# Replacements in a nanobody directed at a HicB-like antitoxin

The binder covers a surface formed by a helix, neighboring strands and loops of the target, a HicB-like antitoxin domain-containing protein from unclassified Desulfobacteraceae. The helix presents a tryptophan among acidic and small nonpolar residues, while the strand region offers backbone hydrogen bonds.

Target sequence: MLQNYPVNIIPDENSTVIACFPDVPEAMTVGTDEANALEWAQDALVVALSSYMDDRRDIPEPSFPEPGQKTVPLPSSFAVKLKIYQTKHHQIIKEAA

Starting nanobody (VHH, 124 residues): QVQLQESGGGLVQAGDSLRLSCAASGRTSGIFAIGWFRQAPGKEREFVAGIGWYRGLTHYADFVKGRFTISRDNVKNTVYLQMNSLKPEDTAVYYCAAIRLSGIITSAEWYDYWGQGTQVTVSS

Backbone model:
């Protein structure tokens, strides 16, 4: 499912919390605590995946979450846009073959 | 390439309100967040408030404590800082800045683009 991406929450030396996405390396942010970092991580994920669509790239699929990982859902309206993009993108690949 | 232009600074008396504007132009599609920083003479630049470009998440420095409000107008690509109950200690040059793609909104070193600044002076 393209809606929930696993996210690593990593304490930083500066008493902050880093959020990064193993499947989407461009999406990274930090927060003052875990809840704050997860809020901003959703925005970072959307901006990064929008960049993939702008560059006409395959969208990285979310991995299955490992123990200790949390997940970040895509906003509903963005998920719809992403699915439409993927359907059209896959059709273009099939036609070129 | 993003260009940021601040406006709205000036001289006011303690207790007054002032609204700063930050107009963004250029390639704004990759902006992650817009932030306001301030720098008083002899002091380090400090974070004031930030707003996420996608859905308008906000974060405020502790010293703001409900006196300032950050907002945006997506049609005009403009971010506002409404400053109420101004104090002489709010006197500083105020800068708007933008983070591209992702970063730490409270840390100046993560901001890729900076405005030239607008002076706010609060007399007692």
């Amino acid at each position: 499912m393209l809606q929930n991406y696993p996210v690593n929450i990593i304490p930083d030396e500066n008493s902050t919390v880093i959020a990064c996405f193993p499947d989407v390396p461009e999406a990274m942010t930090v927060g003052t605590d875990e809840a704050n970092a997860l809020e901003w991580a959703q925005d970072a994920l959307v901006v990064a995946l929008s960049s993939y669509m702008d560059d006409r790239r395959d969208i990285p699929e979310p991995s299955f979450p490992e123990p200790g990982q949390k997940t970040v859902p895509l906003p509903s309206s963005f998920a719809v846009k992403l699915k439409i993009y993927q359907t059209k993108h896959h059709q273009i690949i099939k036609e070129a073959a | 390439q993003v260009q940021l232009q601040e406006s709205g600074g000036g001289l006011v008396q303690a207790g007054d309100s002032l609204r700063l504007s930050c107009a963004a132009s250029g390639r704004t599609s990759g902006i992650f967040a817009i932030g306001w920083f301030r720098q008083a003479p002899g002091k380090e630049r400090e974070f004031v408030a930030g707003i996420g470009w996608y859905r308008g998440l906000t974060h405020y420095a502790d010293f703001v404590k409900g006196r300032f409000t950050i907002s945006r107008d997506n049609v005009k690509n403009t971010v506002y800082l409404q400053m109420n109950s101004l104090k002489p200690e709010d006197t500083a040059v105020y800068y708007c800045a933008a983070i591209r793609l992702s970063g730490i909104i409270t840390s100046a070193e993560w901001y890729d683009y900076w405005g030239q600044g607008t002076q706010v002076t609060v007399s007692s």

Numbering is sequential along each chain and follows no antibody scheme. Initially, the binder's CDR1 and CDR2 loops meet the helix around target W40 and D43, and CDR3 covers target M28 to V30 and W40. Every structure and binding outcome here is computed, not measured. Each round modifies the parent sequence, the best design so far.

## Round 1: Y54T

Y54T shortens a CDR2 residue that rests against target D43, V46 and P75. According to the prediction, the variant binds much like the parent sequence, which is retained. T54 hydrogen-bonds to target D43, perhaps offsetting the lost ring packing.

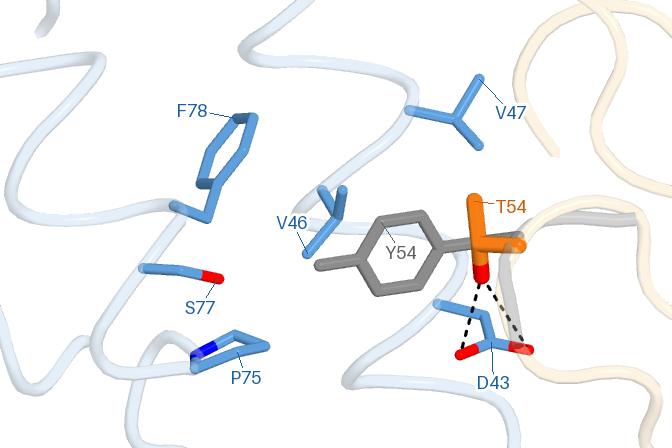
Y54T near target D43, V46 and P75, with the old side chain gray, the new one orange and target residues blue. Dashes in these pictures mark polar contacts in a single prediction; the text counts only contacts that most of the models share.

## Round 2: L57V and G103L

Binder L57 lies against target E39 and W40, and the G103 backbone hydrogen-bonds to target T29. With L57V and G103L, the target is predicted to find the binder a looser partner, so both are dropped. No reliable bound arrangement emerges; valine may reach too little, or leucine may crowd the strand.

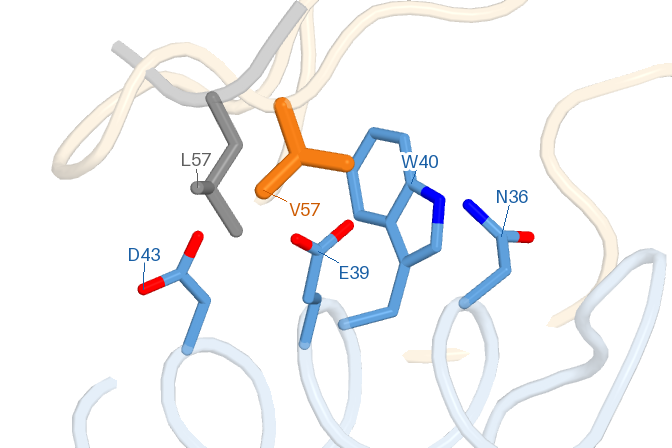
L57V beside target E39 and W40.

## Round 3: S102R and G103S

Binder S102 touches target M28 and hydrogen-bonds to its backbone, while G103 bonds to target T29. If S102R and G103S are applied, predicted binding stays about flat, and neither is kept. R102 only grazes target E26 and M28, but S103 hydrogen-bonds to target M28 and T29, possibly compensating.

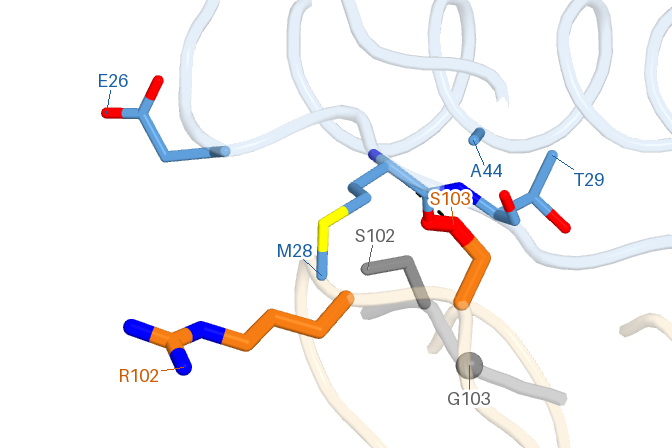
S102R and G103S near target E26, M28 and T29.

## Round 4: I51F and G52W

I51F and G52W enlarge two CDR2 residues that brush target W40, with G52 also near target D43. The pair is computed to be unfavorable for binding and is discarded. The variant cannot be placed confidently, perhaps because the loop lacks room for the added rings.

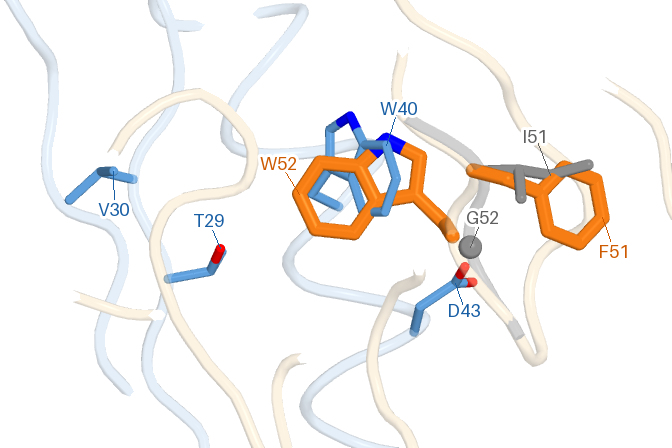
I51F and G52W overlaid on the parent pose near target W40 and D43.

## Round 5: Y54V and S102G

Y54V removes the ring contacting target D43, V46 and P75, and S102G removes the serine bonded to target M28. With both, the binder is expected to bind more tightly, and it becomes the parent sequence. V54 still touches target D43, G102 forms a backbone-to-backbone hydrogen bond with target E26, and binder I104 gains target M28. Glycine's flexibility may help CDR3 settle, although this round does not separate the replacements.

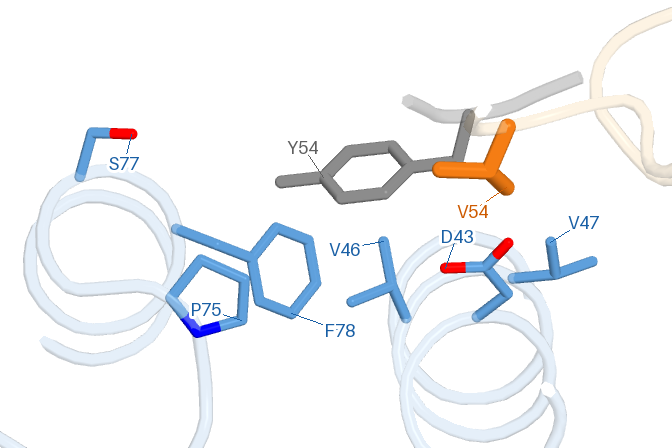
Y54V near target D43, V46 and P75.

## Round 6: R55K, L57S and I105P

Binder R55 forms a salt bridge with target D43 and hydrogen-bonds to the target E39 backbone; L57 and I105 both contact target W40. The R55K, L57S, I105P variant is predicted to bind worse and is set aside. K55 keeps the salt bridge, but neither it nor S57 holds target E39, and P105 moves to target V30. The binder shifts and loses its bond to target E26, suggesting that the original side chains help fix its orientation.

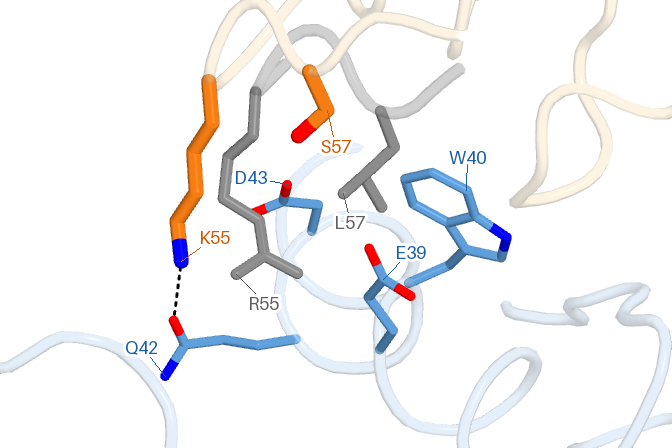
R55K and L57S beside target E39, W40 and D43.

## Round 7: I34M, W53M and I104Y

I34M and W53M alter residues without steady target contacts, while I104Y alters one touching target M28 and V30. The modelled result is a tighter partner for the target, and all three carry forward. Y104 lies against target T16 and V30, and binder V54 gains target V46, although hydrogen bonds to target E26 and T29 disappear. A broad ring may suit the strand surface; the methionines make no steady contact but could act indirectly.

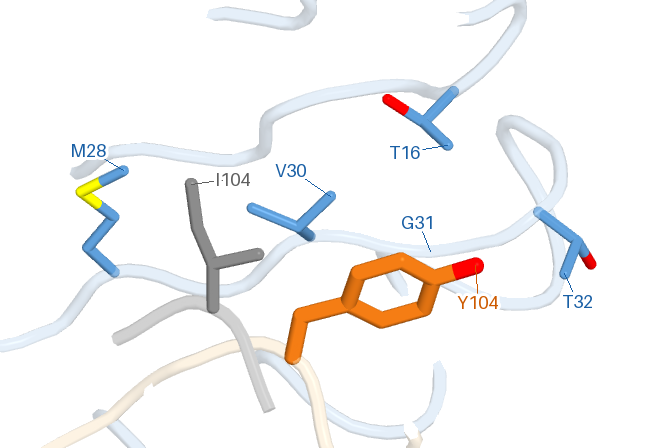
I104Y near target T16, M28 and V30.

## Round 8: G103S and W110E

Binder G103 pairs with the backbone of target M28 and V30, and W110 covers target M28. If G103S and W110E are applied, predicted binding goes down, so the parent sequence stands. S103 keeps only the bond to target M28, E110 has no steady contact, and some CDR1 and CDR2 contacts vanish. A carboxylate is probably a poor substitute for a ring beside methionine.

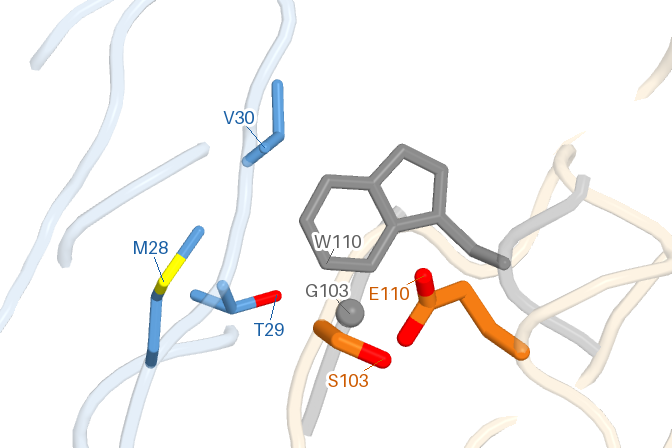
G103S and W110E near target M28, T29 and V30.

## Round 9: G102N and I105T

Binder G102 lightly touches target E26, M28 and A44, while I105 meets target W40. Together, G102N and I105T are predicted to be strongly unfavorable and are rejected. N102 hydrogen-bonds to the target E26 backbone and contacts target M28, and T105 still meets target W40, though binder F32 loses target T29. These contacts hardly explain so large a decline; burying polar groups may be costly.

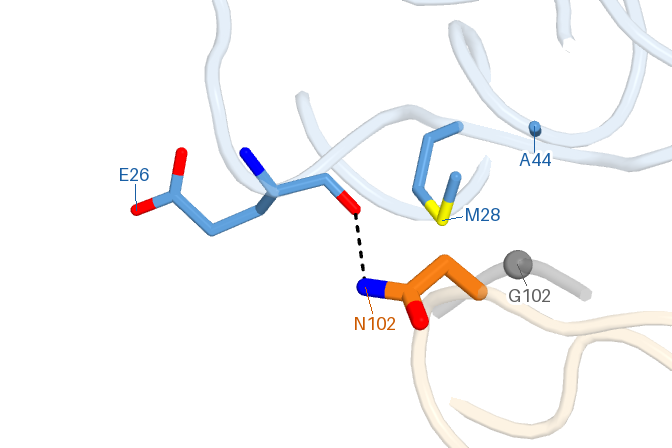
G102N near target E26, M28 and A44.

## Round 10: F32P and G52A

Binder F32 nestles among target T29, W40, D43 and A44, and G52 grazes target W40. With F32P and G52A, the binder is expected to bind far less tightly, and neither is kept. No dependable pose results. Proline plausibly vacates the ring's site and distorts CDR1, though alanine may contribute.

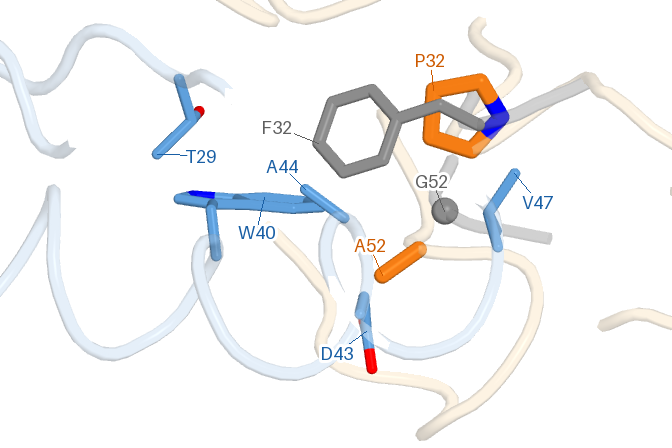
F32P and G52A near target T29, W40, D43 and A44.

## Round 11: F32H and L57F

F32H puts a polar ring in that same site, and L57F enlarges the residue against target E39 and W40. According to the prediction, this variant binds far worse than the parent sequence, which stays. Its placement is uncertain; histidine may match the site poorly, or F57 may crowd the helix.

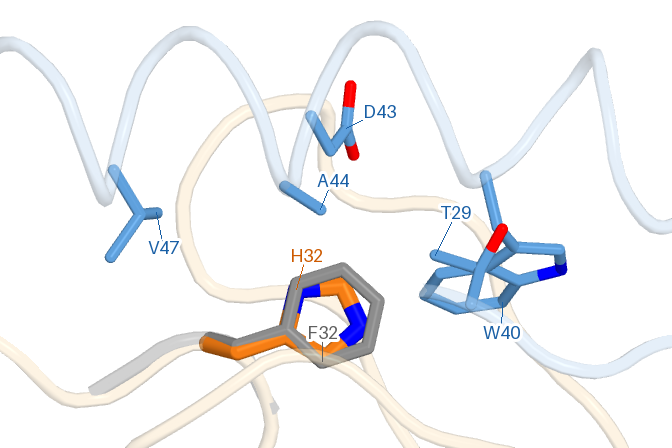
F32H overlaid on the parent pose near target W40, D43 and A44.

## Round 12: T106P

T106P changes a CDR3 residue with no steady target contact. The target is predicted to find this binder a tighter partner, and the replacement is adopted. P106 also makes no steady contact, so contacts do not explain the gain. Proline restricts the backbone and may hold the loop in a suitable shape.

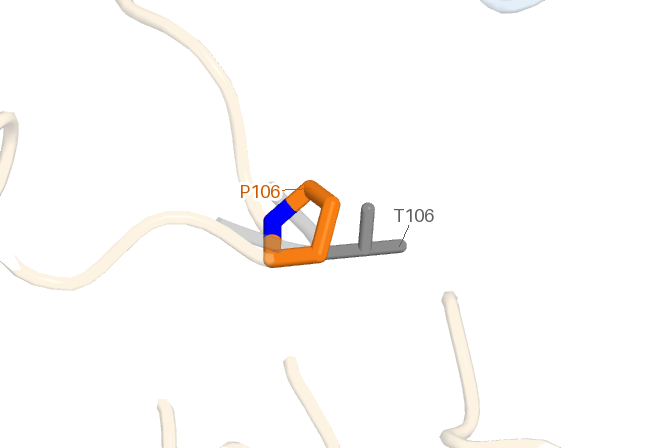
T106P, with no target residue close enough to be drawn.

## Round 13: R27Y and Y104W

Binder R27 forms a salt bridge with target D55, and Y104 rests on target T16 and V30. If R27Y and Y104W are applied, computed binding goes up, and both join the parent sequence. Y27 has no steady contact, whereas W104 extends its coverage to target G31 and T32. The larger ring may outweigh the lost salt bridge.

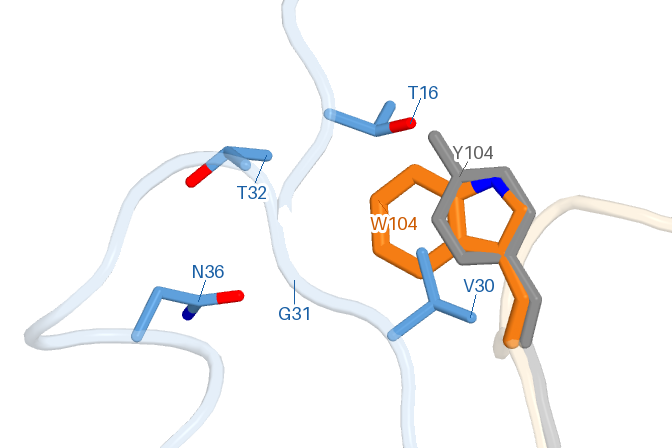
Y104W near target T16, V30, G31 and T32.

## Round 14: F32K, R55H and R100M

Binder F32 sits beside target W40, R55 bonds to target E39, Q42 and D43, and R100 hydrogen-bonds to target S51. The combination of F32K, R55H and R100M is modelled as strongly unfavorable and is discarded. No trustworthy pose is found. Charge in the phenylalanine site and loss of the arginine bonds are both plausible causes.

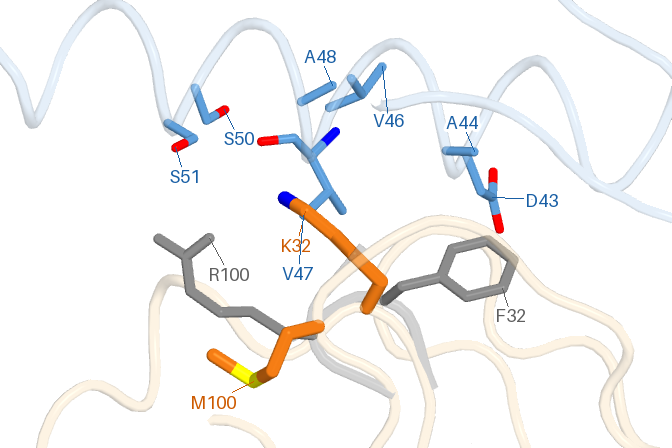
F32K and R100M overlaid on the parent pose near target D43, A44 and S51.

## Round 15: V54Y

V54Y restores the original tyrosine where valine touches target D43. The binder is expected to bind about as tightly, so valine stays. Y54 regains target V46 and P75, and the binder R55 backbone bonds to target D43, without evident benefit. This tolerance suggests that S102G mattered more in round 5, although the background now differs.

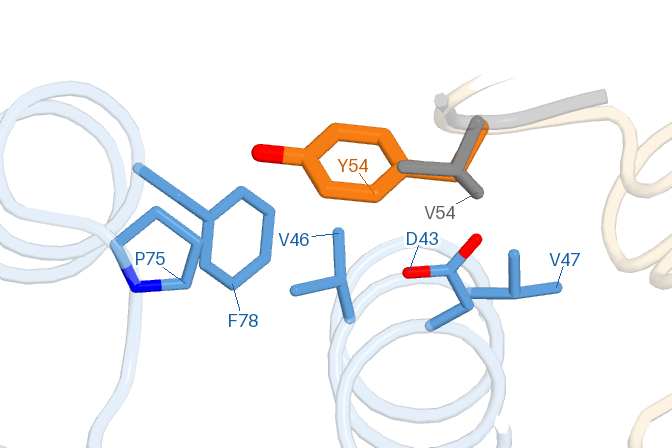
V54Y near target D43, V46 and P75.

## Round 16: W104I and I105V

W104I removes the ring spanning target T16 and V30 to T32, and I105V trims the residue against target W40. The variant is predicted to bind far worse and is not kept. I104 contacts target M28 and V30, V105 retains target W40, and hydrogen bonds to target E26 and T29 return. Those bonds apparently cannot make up for the reduced nonpolar coverage.

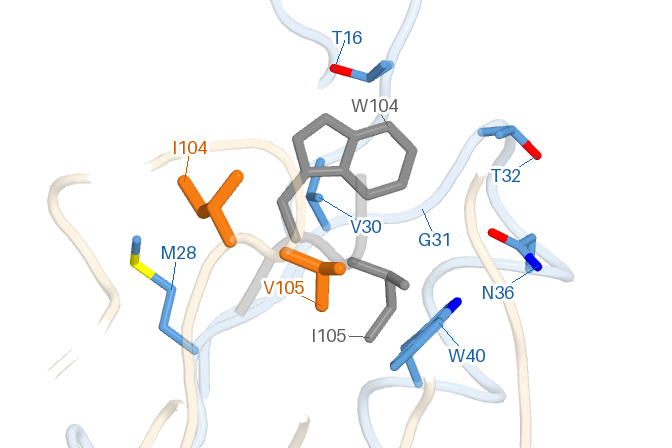
W104I and I105V near target T16, M28, V30 and W40.

## The resulting design

The best design comes from round 13 and carries R27Y, I34M, W53M, Y54V, S102G, I104W and T106P relative to the start. It is predicted to bind far better than the starting nanobody, with a confidently modelled interface.

Final sequence: QVQLQESGGGLVQAGDSLRLSCAASGYTSGIFAMGWFRQAPGKEREFVAGIGMVRGLTHYADFVKGRFTISRDNVKNTVYLQMNSLKPEDTAVYYCAAIRLGGWIPSAEWYDYWGQGTQVTVSS

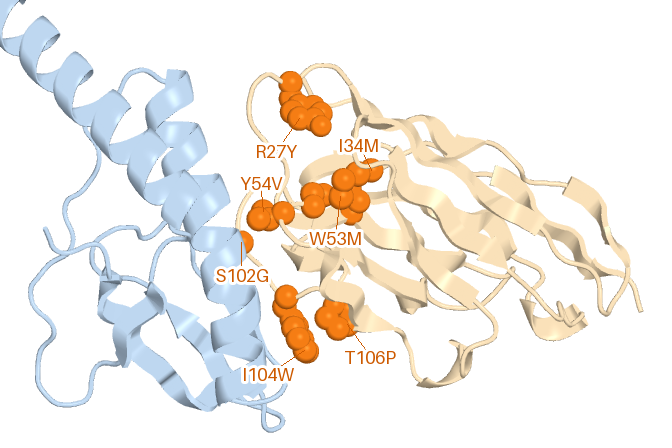
The final complex, with the target pale blue, the binder pale orange and side chains that differ from the start as orange spheres.

## What the target wants from a binder

Along the helix, the predictions favor nonpolar binder residues F32, L57 and I105 around target W40, with R55 engaging target D43 and R100 reaching target S51. Along the strands, they favor glycines at binder positions 102 and 103, a large aromatic residue at 104, and W110 against target M28. Proline at binder position 106 helps without a steady contact, while position 54 tolerates tyrosine, threonine or valine.

The predictions disfavor variants that replace binder F32, add bulk at 51 and 52, shrink I105 or make it polar, or put an acid at 110. These warnings come from combined replacements, so individual blame is uncertain. Overall, predicted binding appears to depend more on nonpolar coverage and loop shape than on additional hydrogen bonds.